# Nanobody mutations against a Hydra DHX8-like helicase

The target was ATP-dependent RNA helicase DHX8-like isoform X1 from Hydra vulgaris.

Target sequence: MEELRQLEFLSLLSKVCTELENHLKINDKTLAEFIIMLASKSKTVKGFKSQLYKNGAEFPDSLILNLHRLTKHLHPVCPSKREVSVLY

Starting nanobody, numbered sequentially along the chain: QVQLVESGGGLVQPGGSLRLSCAASGFTFSNYNMNWYRQVPGQGLEWVTSILKDGTIYYADSVKGRFTVSRDNPKSTVSLQMNSLKPEDTGVYYCMAYRSSFPFSLHWGQGTQVTVSS

Folding the sequences together gives this model.
Amino acid sequence: MEELRQLEFLSLLSKVCTELENHLKINDKTLAEFIIMLASKSKTVKGFKSQLYKNGAEFPDSLILNLHRLTKHLHPVCPSKREVSVLY
Amino acid sequence: QVQLVESGGGLVQPGGSLRLSCAASGFTFSNYNMNWYRQVPGQGLEWVTSILKDGTIYYADSVKGRFTVSRDNPKSTVSLQMNSLKPEDTGVYYCMAYRSSFPFSLHWGQGTQVTVSS
């Protein structure tokens, strides 16, 4: 159901924002959305780290691990994310 | 080639002062939020202070009133004046540059050692 997937995405986004704040004191919702998009394309921690670094996000390993744990059940399709990704 | 180079670290006694500098190159410095972090070996990074591109400044509670951050956009430098230093301030200090607009950019310096000991 579209509404349930949007609620799940917003919950994940909130958790990713919290991790960014806790580790790096960064408050950037757009970066959090980008991280979720990269995580949807990466099934392993190593692949996720590589995608982050390729895109200039040189995060500490502890943050990468926590973000991976939050996003490891992510499906590749997110209705609201699809519209945002077109802008990139 | 993006580079961030920290300098000014050293050994000081408790109550002493140090001034760290971070020289940036390879990007448009005025578009970046600049940040300082510190790390004791075997522990995680601790955020110290940020100075945003618009000039807004934030400090960690543990350093408020003792540390002063500043930036010089024409010289592409950020500085950290550290006064009334304590043994707890010991660590490797890292400069970090962050640009929030797409494409995102987050880069670290290699760090400078600060040791506060009698």

All structures and binding outcomes below were predicted by computation, and none was measured.

## Round 1: L106M

The L106M binder was predicted to bind more strongly than the starting design and became the baseline. This CDR3 position kept its backbone hydrogen bond to target G56 and its packing against target F59, while methionine added contact with target E58. Binder H107 and W108 each lost a contact with E58. The longer, flexible side chain may have fitted this target loop better.

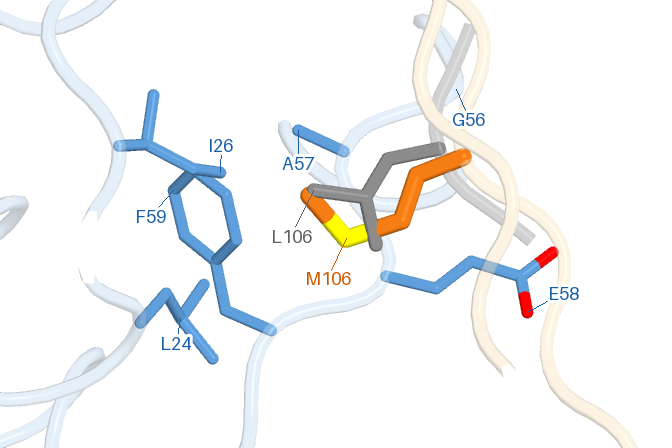
L106M near target G56, E58 and F59, with the old side chain gray, the new one orange and target residues blue. These views use one predicted model apiece and draw its polar contacts as dashes; the description keeps to bonds found in a majority of the models.

## Round 2: S105A

S105A was a neutral mutation for predicted binding and was not retained. Serine and alanine at this CDR3 position both only grazed target G56, suggesting that the hydroxyl contributed little.

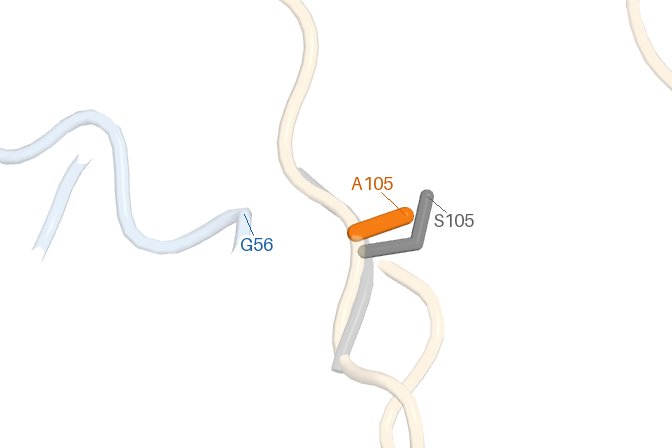
S105A beside target G56.

## Round 3: F104L

The F104L variant was a worse predicted binder than the baseline and was dropped. In CDR3, phenylalanine had rested on T30, L31 and F34 of a target helix. Leucine kept only L31 and met target G56 and A57 instead. Although still hydrophobic, it probably lacked the reach and flat face needed to cover the helical patch.

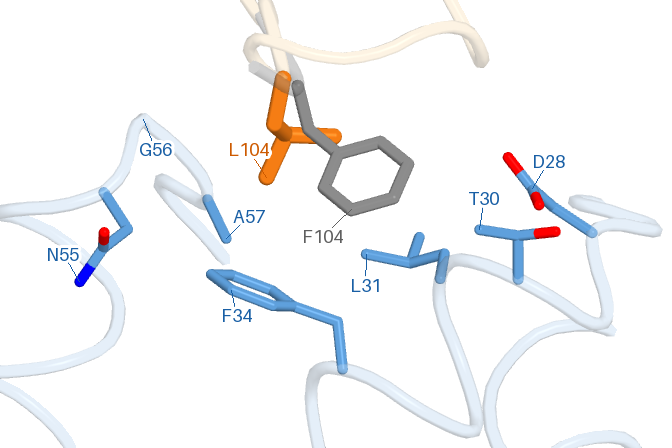
F104L among target T30, L31, F34, G56 and A57.

## Round 4: Y98H

With Y98H, the modelled complex seemed more loosely bound, and the baseline stood. The CDR3 tyrosine had packed against target I26 and L31 and hydrogen-bonded to target D28. Histidine retained only I26, and binder F104 traded target T30 and F34 for A57. A smaller, more polar ring apparently filled the site less well and may have unsettled its neighbour.

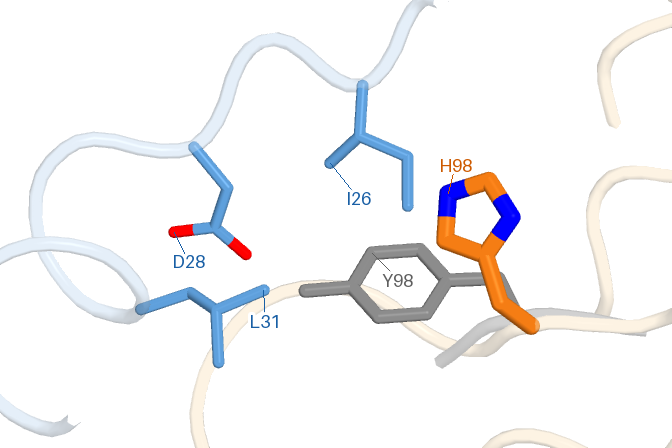
Y98H with target I26, D28 and L31.

## Round 5: F104S

Introducing F104S greatly weakened predicted binding, and it was discarded. Packing on target T30, L31 and F34 gave way to marginal contact with L31, N55 and G56, and binder framework residue L45 lost target P60. The penalty exceeded that of leucine, consistent with a need for nonpolar bulk here.

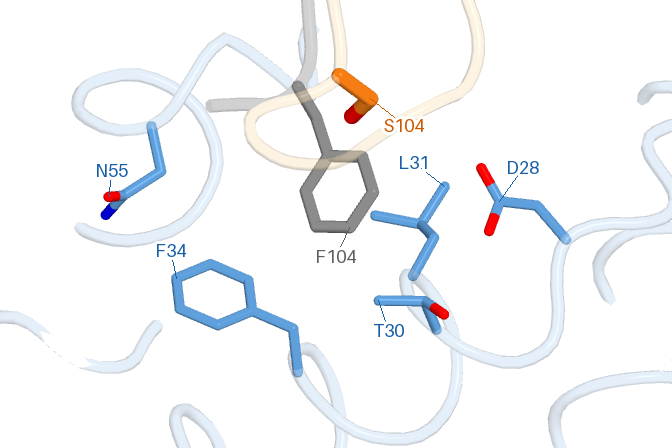
F104S near target T30, L31, F34 and N55.

## Round 6: S100P + S105P

For predicted binding, S100P + S105P was neutral, and neither mutation was kept. Like the serines they replaced, the CDR3 prolines only brushed target D28 and G56, respectively. Binder M106 exchanged target E58 for L24, so its E58 contact was apparently not indispensable. The loop seemed to tolerate the added rigidity without profiting from it.

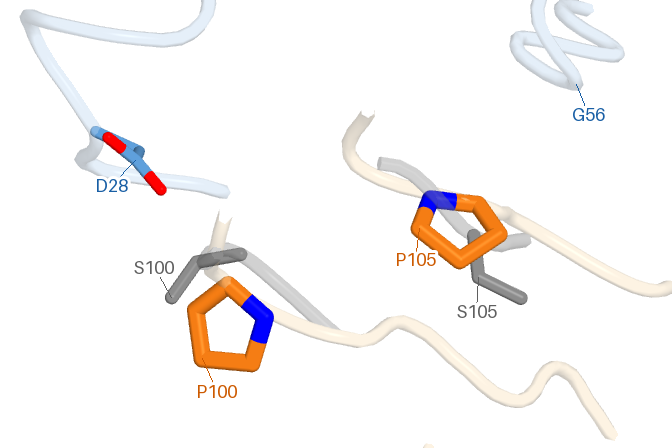
S100P + S105P with target D28 and G56.

## Round 7: N33D + Y98F

The N33D + Y98F binder was predicted to bind about as strongly as the baseline, which was left unchanged. Position 33, in CDR1, had no stable target contact with either residue. F98 preserved packing on target I26 and L31 but lacked the hydroxyl that had bonded to target D28. The ring therefore seemed more important than the hydrogen bond, although compensation by N33D could not be excluded.

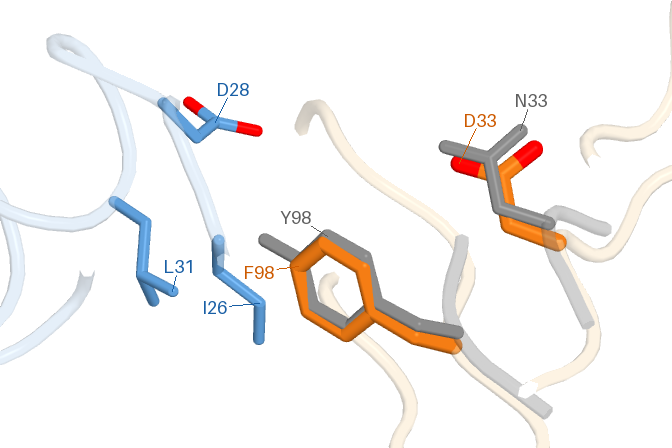
N33D + Y98F with target I26, D28 and L31.

## Round 8: Y98I

Y98I was a major downgrade to predicted binding and was rejected. The binder shifted on the target, and isoleucine lay against target A57 in place of I26, L31 and D28. Binder F104 also lost target T30, and binder M106 lost target E58. A branched aliphatic side chain apparently could not anchor the pose as the flat ring had.

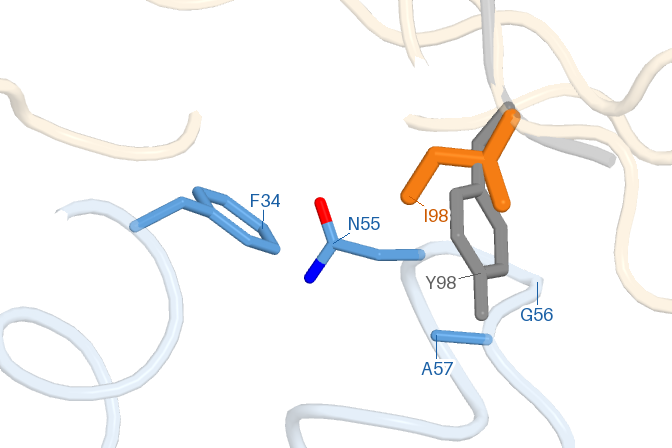
Y98I near target F34, N55, G56 and A57, with the old binder laid onto the new pose.

## Round 9: Y98G

The Y98G variant was a far worse predicted binder than the baseline and was not pursued. It could not be placed reliably on the target. Glycine removed the side chain that had engaged target I26, L31 and D28, and may also have loosened CDR3.

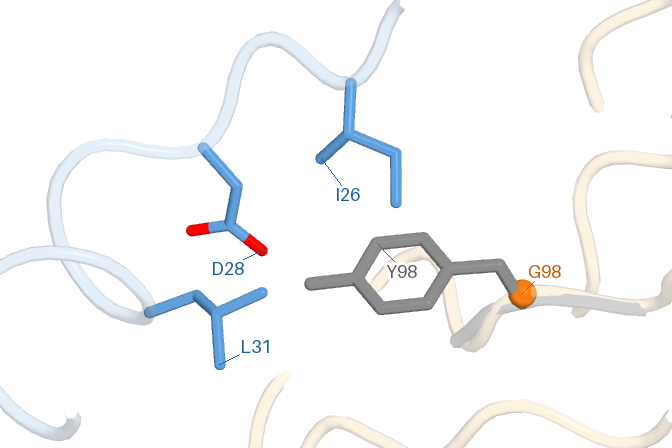
Y98G laid onto the earlier design's pose, with target I26, D28 and L31.

## Round 10: M106Y

With M106Y, the modelled complex seemed much more loosely bound, so methionine stayed. No dependable binding geometry emerged. Methionine had fitted against target E58 and F59 while its backbone bonded to target G56, and a rigid aromatic ring was plausibly too bulky for such a close approach.

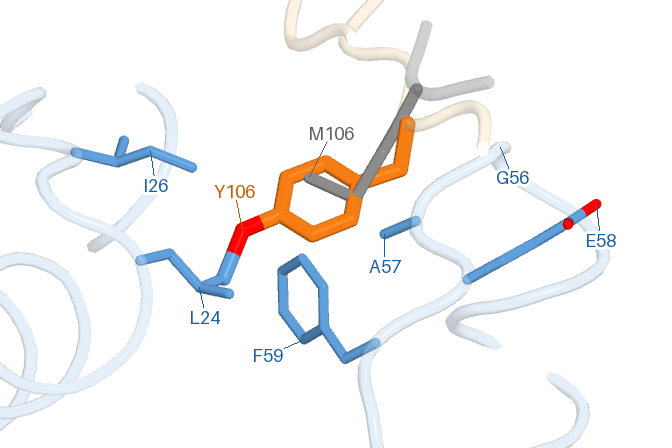
M106Y among target L24, I26, G56, E58 and F59.

## Round 11: S100R

Introducing S100R left predicted binding essentially unchanged, and it was not adopted. Serine had hardly reached target D28, whereas arginine packed against it, formed a salt bridge with it and hydrogen-bonded to the backbone of target N27. The cost of desolvating and ordering a long, charged side chain may have cancelled these gains.

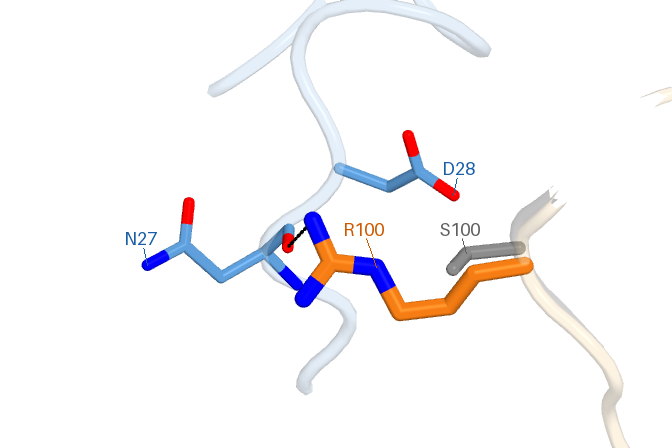
S100R with target N27 and D28.

## Round 12: M106I

For predicted binding, M106I was detrimental, and the baseline was retained. Isoleucine kept the backbone bond to target G56 and packing on target F59 but lost target E58, which binder W108 picked up. Together with leucine and tyrosine, this result suggested that a slender, unbranched side chain suited the site best.

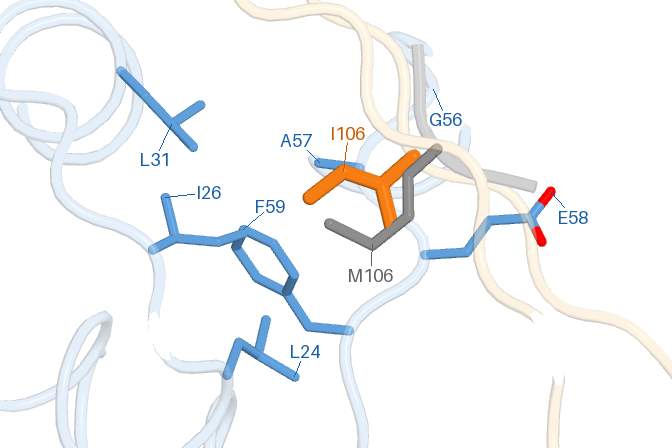
M106I among target L24, I26, L31, G56, E58 and F59.

## Round 13: Y98R + F104R

The Y98R + F104R binder was predicted to bind far more weakly than the baseline and was set aside. Its position on the target was uncertain. Both rings that had covered target I26, T30, L31 and F34 were replaced by charged side chains, probably a poor match for this largely nonpolar surface despite the nearby target D28. The separate effects were unresolved.

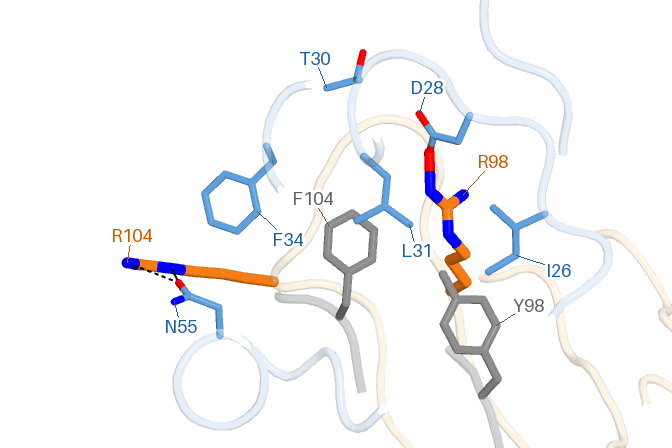
Y98R + F104R with target I26, D28, T30, L31 and F34.

## Round 14: L52H + S101G

L52H + S101G was an upgrade to predicted binding, and the pair entered the baseline. Position 52, in CDR2, made no consistent target contact before or after. In CDR3, G101 lightly touched target D28, where serine had made no lasting contact, and binder L45 lost target P60. These contacts did not explain the gain. Glycine may have eased the loop's conformation, but neither mutation was tested alone.

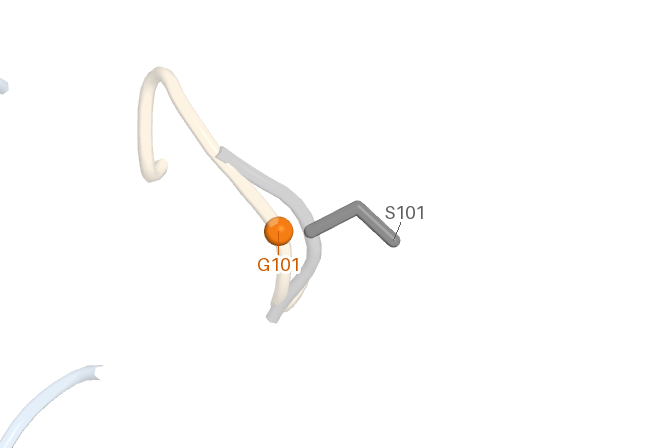
S101G, with no target residue close enough to be drawn.

## Round 15: Y98D

The Y98D variant was a far worse predicted binder than the new baseline and was discarded. No credible pose was obtained. Aspartate removed the ring from target I26 and L31 and would have put a negative charge near target D28, both likely to be unfavorable.

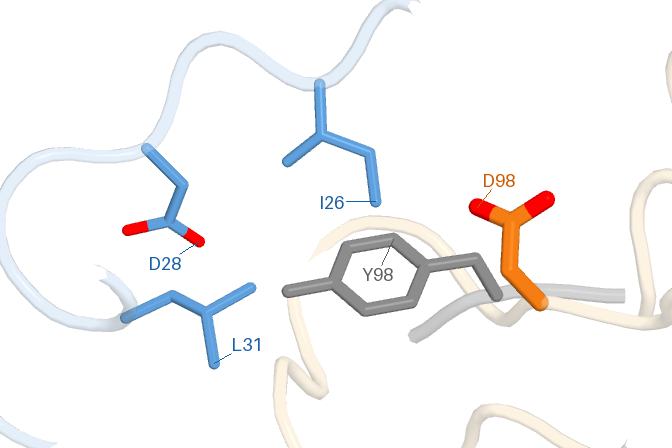
Y98D with target I26, D28 and L31.

## Round 16: F102P

With F102P, the modelled complex seemed more tightly bound, and this variant became the baseline. Phenylalanine at this CDR3 position had packed on target F34, whereas proline only skimmed target T30. Binder S100, however, gained a hydrogen bond to target D28. Proline may have held the loop in a favorable shape that outweighed the lost aromatic contact.

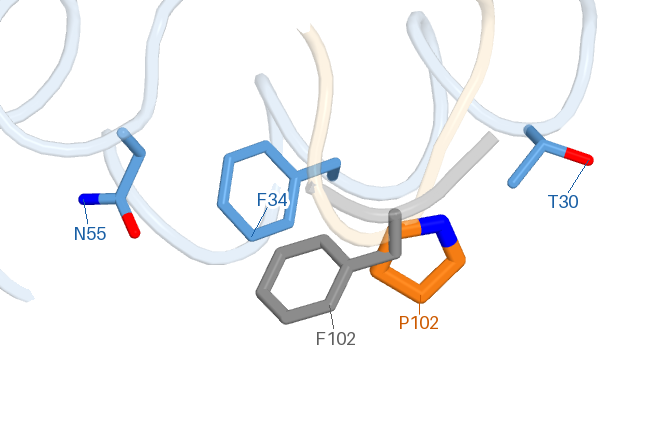
F102P near target T30, F34 and N55.

## Round 17: M96F

Introducing M96F sharply weakened predicted binding, and it was not kept. Methionine, at the base of CDR3, had been in slight contact with target I26. Phenylalanine packed against I26, and binder M106 gained target A57. The added contacts did not account for the loss, although the ring may have crowded the base of the loop.

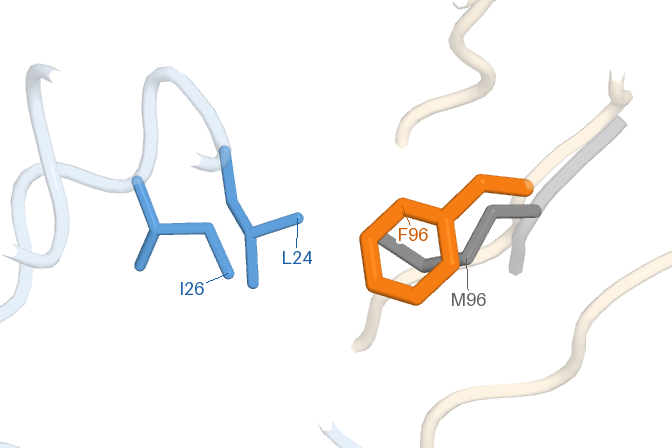
M96F with target L24 and I26.

## Round 18: M96P + P102Q

For predicted binding, M96P + P102Q was strongly detrimental, and the baseline held. The original residues had only light contacts, with target I26 and T30, respectively, yet the variant could not be docked with confidence. Proline at 96 may have distorted the strand entering CDR3, or glutamine at 102 may have relaxed the loop. The effects could not be separated.

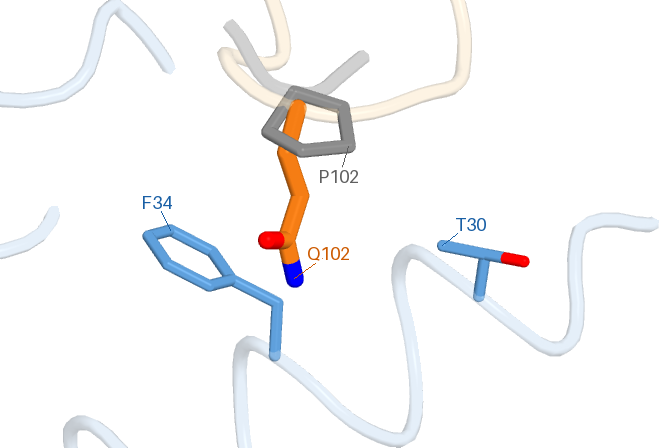
P102Q near target T30 and F34.

## Round 19: Y98L

The Y98L binder was predicted to bind far more weakly than the baseline and was rejected. It adopted a different pose, with leucine against target A57 instead of I26, L31 and D28. As with isoleucine, hydrophobicity alone seemed insufficient to replace the aromatic ring.

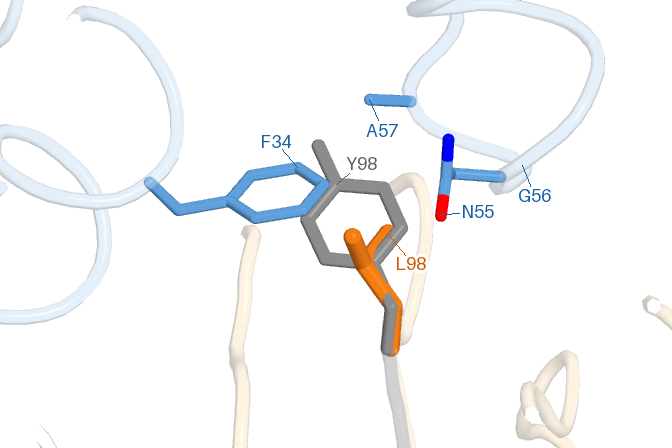
Y98L near target F34, N55, G56 and A57, with the old binder laid onto the new pose.

## Final design

The best design carried L52H + S101G + F102P + L106M. It was predicted to bind far better than the starting nanobody, and its interface was modelled with confidence.

Final sequence: QVQLVESGGGLVQPGGSLRLSCAASGFTFSNYNMNWYRQVPGQGLEWVTSIHKDGTIYYADSVKGRFTVSRDNPKSTVSLQMNSLKPEDTGVYYCMAYRSGPPFSMHWGQGTQVTVSS

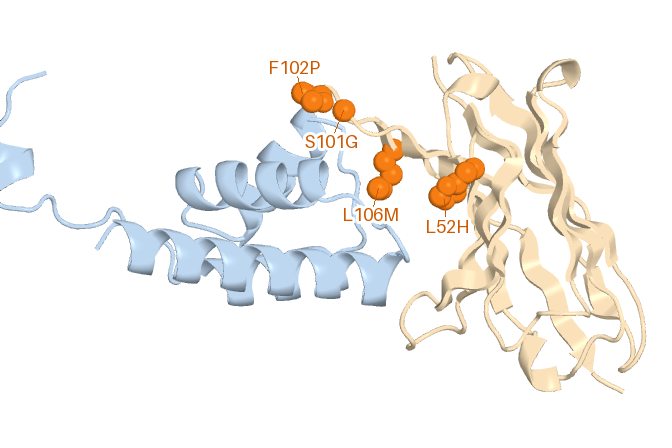
The final complex, with the target pale blue, the binder pale orange and side chains that differ from the start as orange spheres.

## What the predictions favored

The predictions favored two aromatic anchors in CDR3: binder Y98 on target I26 and L31, and binder F104 on target T30, L31 and F34. Position 98 needed a six-membered ring, while its hydrogen bond to target D28 appeared dispensable. At binder position 106, methionine was preferred, lying against target E58 and F59 with a backbone bond to G56.

The binder's framework completed the interface, though it was never mutated. Y37 packed on target L24 and bonded to its backbone, W47 rested on target K25, and W108 packed on target L24 and P60 and bonded to the backbone of E58.

Between the anchors, loop shape seemed to matter more than added contacts. Proline was favored at binder position 102, as was G101 in combination with H52. Binder S100 bonded to target D28 in the final design, but an earlier salt bridge from that position brought no predicted benefit. The predictions argued against small, aliphatic or charged replacements for either anchor, histidine at 98, branched or aromatic residues at 106, and phenylalanine at 96.